The target was a PadR family transcriptional regulator from a Gemmatimonadota bacterium.

Target sequence: MLRSNWFQVLLALADAPAHGSEVARRVKSQTEGSTTLWPATLYRTLDEMSDSGLIRELVGSQHPEGASEKRRYYRITPEGSKALRESADRMASWAASANQRLERRRT

Starting nanobody sequence: QVQLQESGGGLVQPGGSLRLSCAASGSISSNNIIGWYRQAPGKQREPVAISYVDGSTLYAEPVKGRFTISRDNAQNKVYLQMNSLKPEDTAVYYCWLRDERRYESSWGQGTQVTVSS

Every structure and outcome here came from computer prediction, and no binding was ever measured.

The first trial swapped the nanobody's asparagine 31, numbered sequentially along the chain, to serine, giving an about equally good predicted binder. Asn31, in CDR1, had only grazed the target's Lys70, and serine held no steady contact. The binder's Glu100 lost its salt bridge to target Arg71, and its Tyr103 eased off target Tyr74, at no evident cost. The starting design remained the incumbent, our best so far.

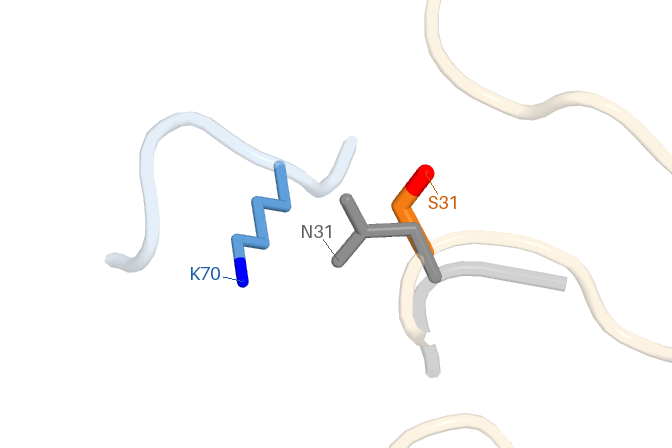
Asparagine 31 to serine near target Lys70, with the old side chain gray, the new one orange and target residues blue. Only one of the repeated predictions is pictured each time, with dashes for its possible hydrogen bonds; the text counts only contacts that most of the models share.

Trial two changed tyrosine 52 to lysine and leucine 58 to isoleucine, both in CDR2. This was a poorer predicted binder. Tyr52 had rested on the target's Pro39 and Leu58 on its Trp38, and the variant could not be placed reliably. Disturbing this hydrophobic patch may have been costly, but we cannot say which swap mattered.

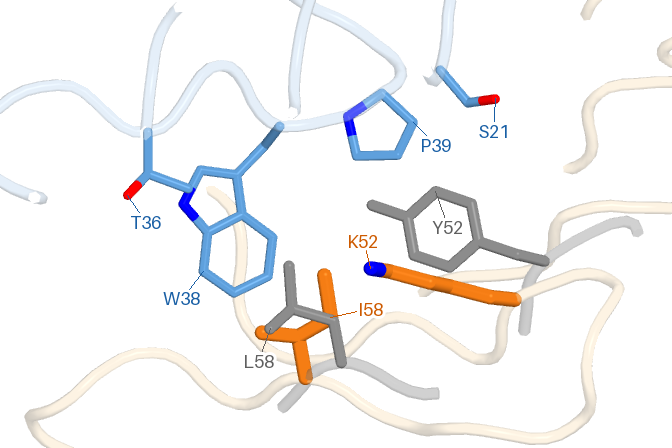
Tyrosine 52 to lysine and leucine 58 to isoleucine, with target Trp38 and Pro39.

Next came tyrosine 59 to serine with tyrosine 103 to glutamine, a predicted binder on a par with the incumbent. Position 59 just brushed target Trp38 either way. In CDR3, Tyr103 had lain against the target's Glu57, Arg72 and Tyr74, hydrogen bonding to the last. Glutamine hydrogen bonded to both Arg72 and Tyr74, so the ring seemed dispensable. Neither swap was kept.

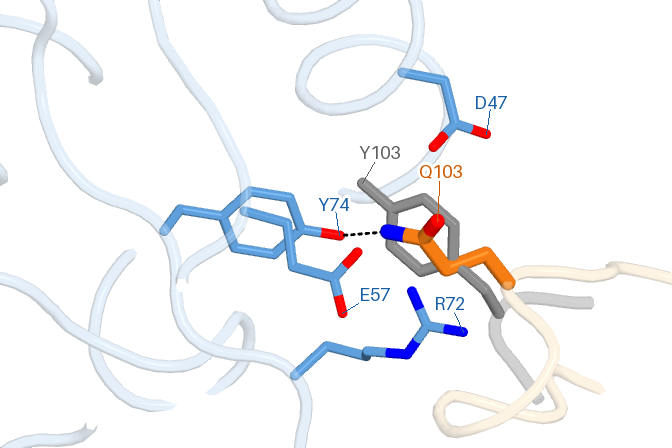
Tyrosine 103 to glutamine, with target Glu57, Arg72 and Tyr74.

Asparagine 31 to glutamate made a poorer predicted binder in trial four. Glutamate did reach target Lys70 and form a salt bridge, while the binder's Glu100 and Tyr103 lost the same contacts as in trial one. Those losses had been harmless then, so the contacts do not explain the drop. A new salt bridge was no guarantee of a gain.

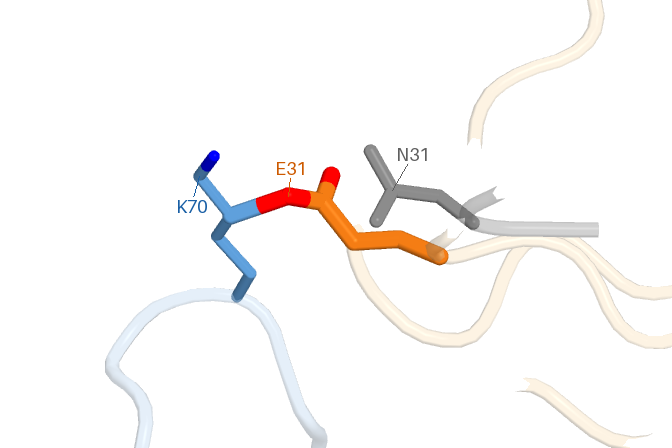
Asparagine 31 to glutamate beside target Lys70.

Trial five combined asparagine 31 to leucine with glutamate 100 to lysine, and the result was a far poorer predicted binder. No trustworthy complex emerged. Glu100, in CDR3, had hydrogen bonded to the target's Tyr43 and paired with its Arg71. A lysine could be repelled by that arginine, though Leu31 may share the blame.

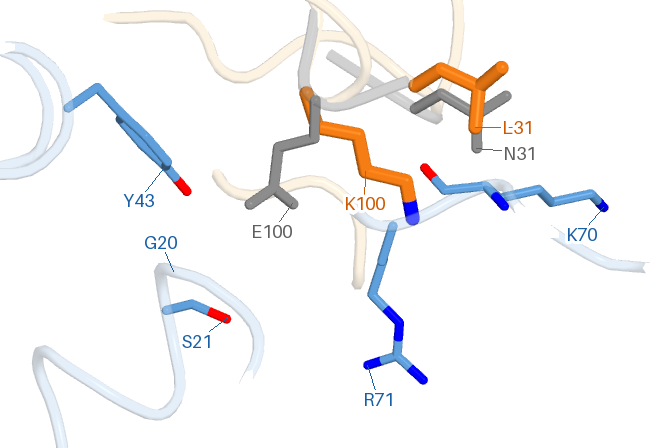
Asparagine 31 to leucine and glutamate 100 to lysine, with target Tyr43, Lys70 and Arg71.

In trial six, asparagine 31 to histidine and arginine 98 to asparagine gave a much poorer predicted binder. The position on the target became uncertain. Arg98 had leaned on target Tyr43, and the shorter asparagine might not reach that ring, but its effect was not separated from the histidine's.

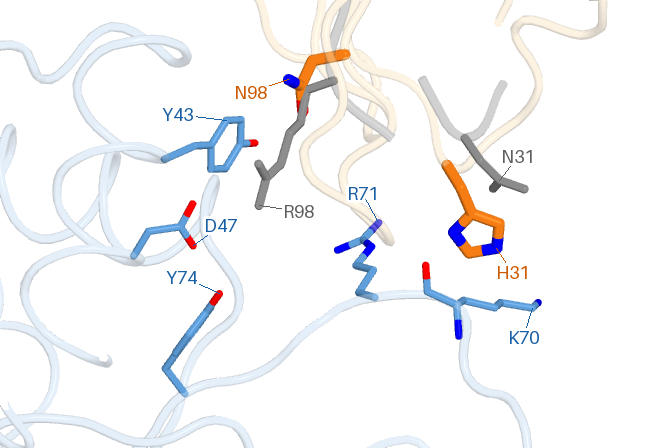
Asparagine 31 to histidine and arginine 98 to asparagine, with target Tyr43, Asp47 and Lys70.

Two more swaps, tyrosine 59 to methionine and arginine 102 to lysine, produced a poorer predicted binder. Met59 skimmed target Trp38 as tyrosine had, Lys102 gave up a faint touch on target Arg72, and the binder's Tyr103 again eased off target Tyr74. Such small changes offer no clear explanation.

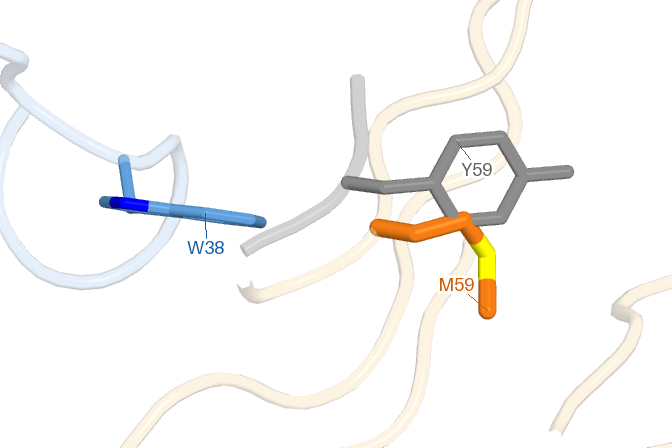
Tyrosine 59 to methionine beside target Trp38.

Trial eight changed glutamate 100 to leucine, and this was a better predicted binder. Leucine still sat against target Tyr43, although the hydrogen bond to it and the salt bridge to target Arg71 were gone, as was the binder's Tyr103 packing against target Tyr74. Burying a carboxylate means stripping away its water, so a medium-sized hydrophobic side chain may simply have suited this aromatic neighbor better. The variant became the incumbent.

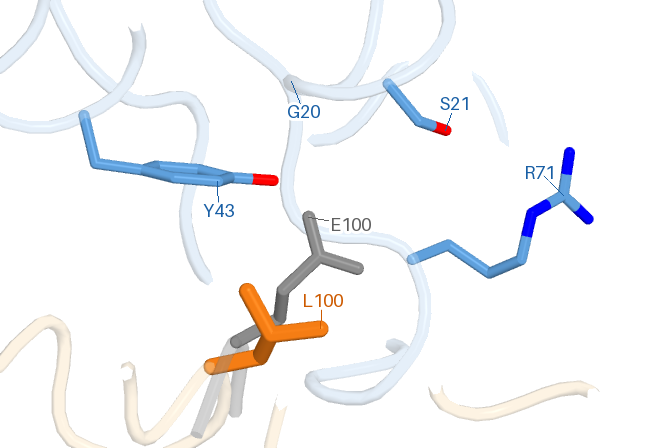
Glutamate 100 to leucine, with target Tyr43 and Arg71.

On that background, asparagine 32 to valine with arginine 101 to aspartate yielded a better predicted binder. Position 32 had no lasting contact before or after. Arg101 had sat at the fringe of target Arg72, positive beside positive, whereas aspartate formed a salt bridge with it. The binder's Asn31 also settled against target Lys70. The charge reversal is the likelier cause, though it was not tested alone. Both swaps were carried forward.

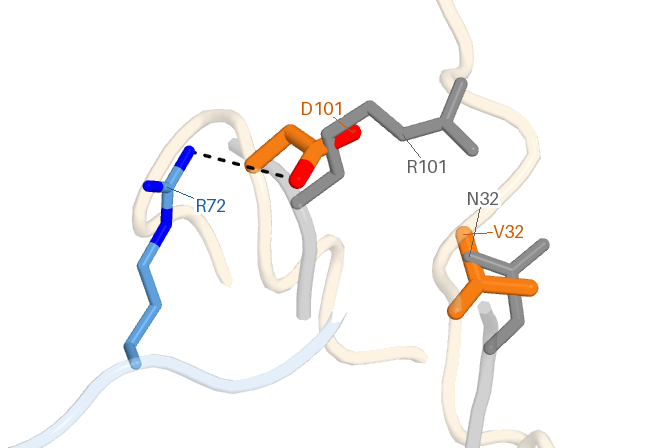
Asparagine 32 to valine and arginine 101 to aspartate, with target Arg72.

With leucine 58 to arginine, trial ten gave a far poorer predicted binder. Leucine had covered part of target Trp38, and with arginine there the model found no dependable way to dock. Trading a hydrophobic contact for a charge was apparently more than this incumbent could absorb.

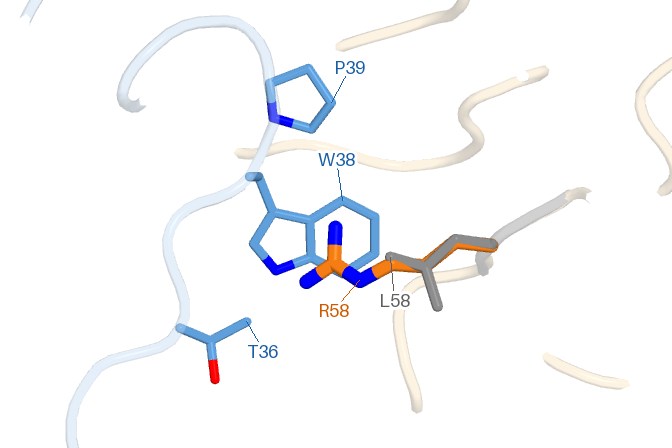
Leucine 58 to arginine, laid onto the earlier design's pose, with target Thr36, Trp38 and Pro39.

Trial eleven paired leucine 58 to arginine with tyrosine 103 to arginine. Together they made a better predicted binder. Tyr103 had contacted the target's Glu57 and Arg72, while arginine formed salt bridges with its Asp47, Asp51 and Glu57. Arg58 lay against target Trp38, though close to the like charge of target Lys28. The binder's Asn31 moved from target Lys70 to hydrogen bond with the backbone of Ser68, and its Val53 met target Ala67 and Ser68.

Since Arg58 alone had hurt, the gain most likely came from Arg103, a positive charge facing an acidic cluster. Both arginines entered the incumbent.

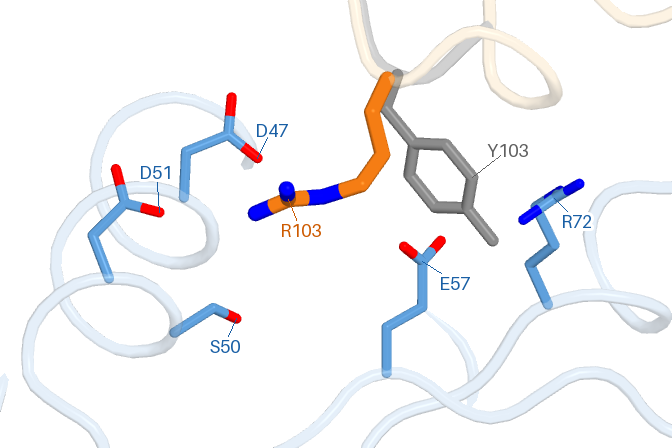
Tyrosine 103 to arginine, with target Asp47, Asp51, Glu57 and Arg72.

Isoleucine 50 to tyrosine with leucine 100 to glutamate was a much poorer predicted binder in trial twelve. Tyr50, in CDR2, still touched the target's Trp38 and Pro39. Glu100 regained its hydrogen bond to target Tyr43 but lacked leucine's contact with Glu69 and backbone bond to Arg72. The binder's Asn31 shifted to the backbone of target Lys70, and its Val53 left target Ala67 and Ser68. This fits the earlier preference for leucine, although the bulkier Tyr50 may have contributed.

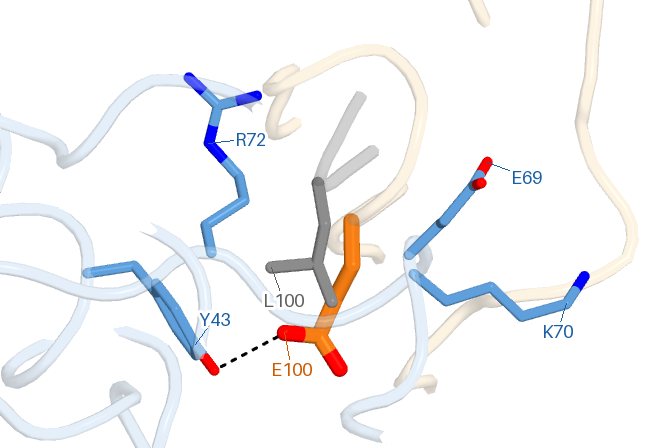
Leucine 100 to glutamate, with target Tyr43, Glu69, Lys70 and Arg72.

Trial thirteen took leucine 100 to tryptophan and gave a poorer predicted binder. Tryptophan kept the contact with target Tyr43 and the backbone bond to Arg72, but lost Glu69. Elsewhere the binder's Asn31, Ile33 and Val53 let go of the target's Ser68, Pro39 and Ala67, respectively. The large ring may have nudged the nanobody out of place, suggesting that size mattered here as well as hydrophobicity.

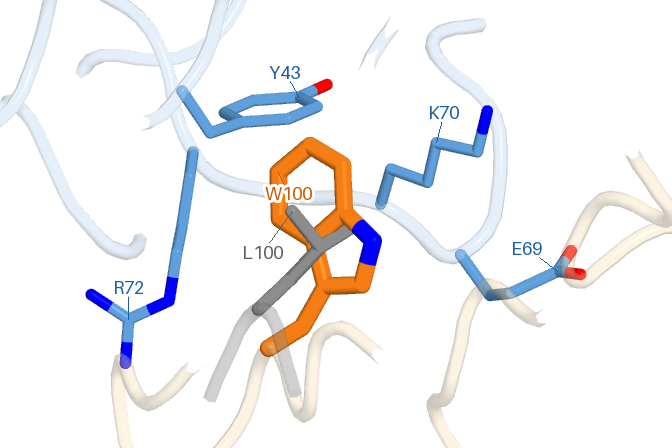
Leucine 100 to tryptophan, with target Tyr43, Glu69 and Arg72.

Then tyrosine 59 to phenylalanine and arginine 103 to tyrosine left a far poorer predicted binder. Its docking was unreliable. Tyr59 had hardly met target Trp38, whereas Arg103 had engaged the acidic cluster. Apart from one hydroxyl, this was the variant from trial ten, so losing Arg103 while retaining Arg58 is the probable cause.

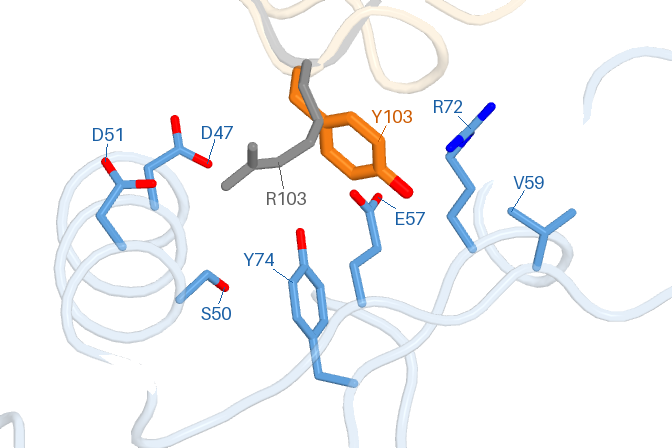
Arginine 103 to tyrosine, laid onto the earlier design's pose, with target Asp47, Asp51 and Glu57.

In trial fifteen, serine 30 to glycine and arginine 98 to glycine resulted in a far poorer predicted binder. Ser30 had only skirted target Ala67, but Arg98 had rested on target Tyr43 and by now also formed a salt bridge with Asp47. Neither glycine held a contact, and the binder's Asn31 and Val53 shifted as in trial twelve. Losing the arginine looks the more serious change, though glycines can also loosen loops.

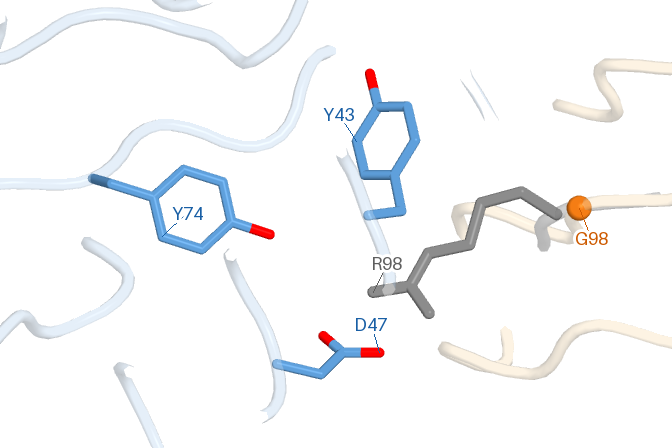
Arginine 98 to glycine, with target Tyr43 and Asp47.

Aspartate 101 to arginine plus arginine 103 to tyrosine also gave a much poorer predicted binder. The model could not settle on a complex. These reversions removed the pairing of Asp101 with target Arg72 and of Arg103 with the target's acids. Matching charges along CDR3 seemed important, but the two losses cannot be weighed separately.

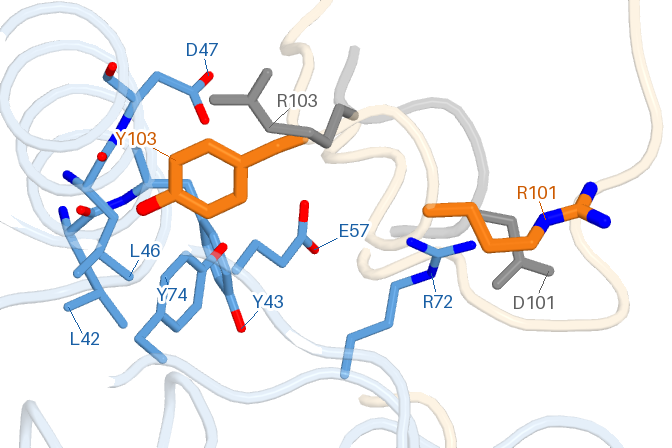
Aspartate 101 to arginine and arginine 103 to tyrosine, laid onto the earlier design's pose, with target Asp47, Glu57 and Arg72.

Trial seventeen swapped isoleucine 50 to leucine and tryptophan 96 to isoleucine, for a far poorer predicted binder. Ile50 had fitted against the target's Trp38 and Pro39, and Trp96 against its Pro39 and Ala40. No convincing arrangement remained. Both replacements were hydrophobic, so shape and size probably mattered, though either swap could have been responsible.

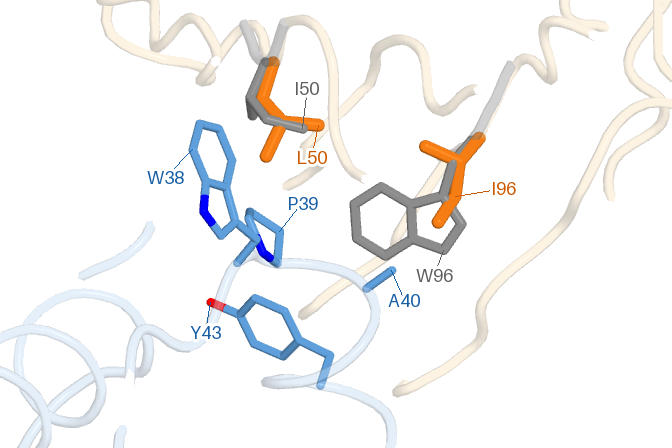
Isoleucine 50 to leucine and tryptophan 96 to isoleucine, laid onto the earlier design's pose, with target Trp38, Pro39 and Ala40.

The best design was therefore the one from trial eleven, carrying Val32, Arg58, Leu100, Asp101 and Arg103. It was a far better predicted binder than the start, and its interface was modelled with confidence.

Final nanobody sequence: QVQLQESGGGLVQPGGSLRLSCAASGSISSNVIIGWYRQAPGKQREPVAISYVDGSTRYAEPVKGRFTISRDNAQNKVYLQMNSLKPEDTAVYYCWLRDLDRRESSWGQGTQVTVSS

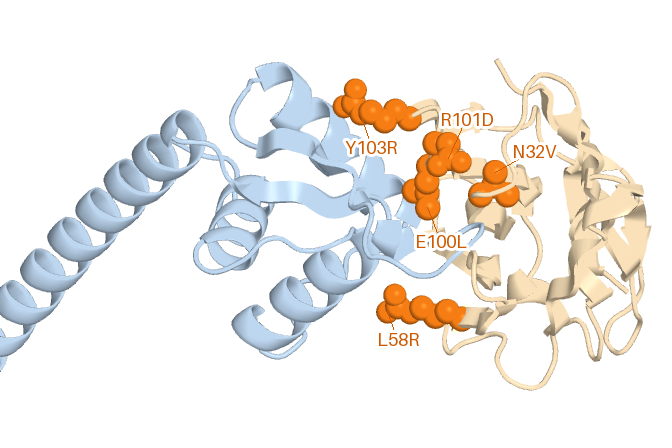
The whole final complex, with the target pale blue, the binder pale orange and side chains that differ from the start as orange spheres.

So what does this target want? The predictions favor a well-fitted, largely hydrophobic surface over its Trp38, Pro39 and Ala40. The binder supplied this with Ile33, Ile50, Tyr52 and Trp96, helped by framework residues Tyr37, Pro47, Ala60 and Trp107. Against target Tyr43, they favor a medium-sized hydrophobic residue at binder position 100, with leucine ahead of glutamate and tryptophan.

They also favor matched charges along CDR3: Arg98 beside the target's Tyr43 and Asp47, Asp101 facing its Arg72, and Arg103 facing its Asp47, Asp51 and Glu57. Much of that evidence came from paired swaps. At the edge, the binder's Asn31 and Val53 met target Ala67 and Ser68, contacts that loosened in several poorer predicted binders.

The predictions argue against reshaping the hydrophobic core, shortening Arg98, undoing the CDR3 charge pairs or adding glutamate at position 31. They also give no reason to copy Arg58, which sat near the target's Lys28 and appeared tolerable only when Arg103 came with it.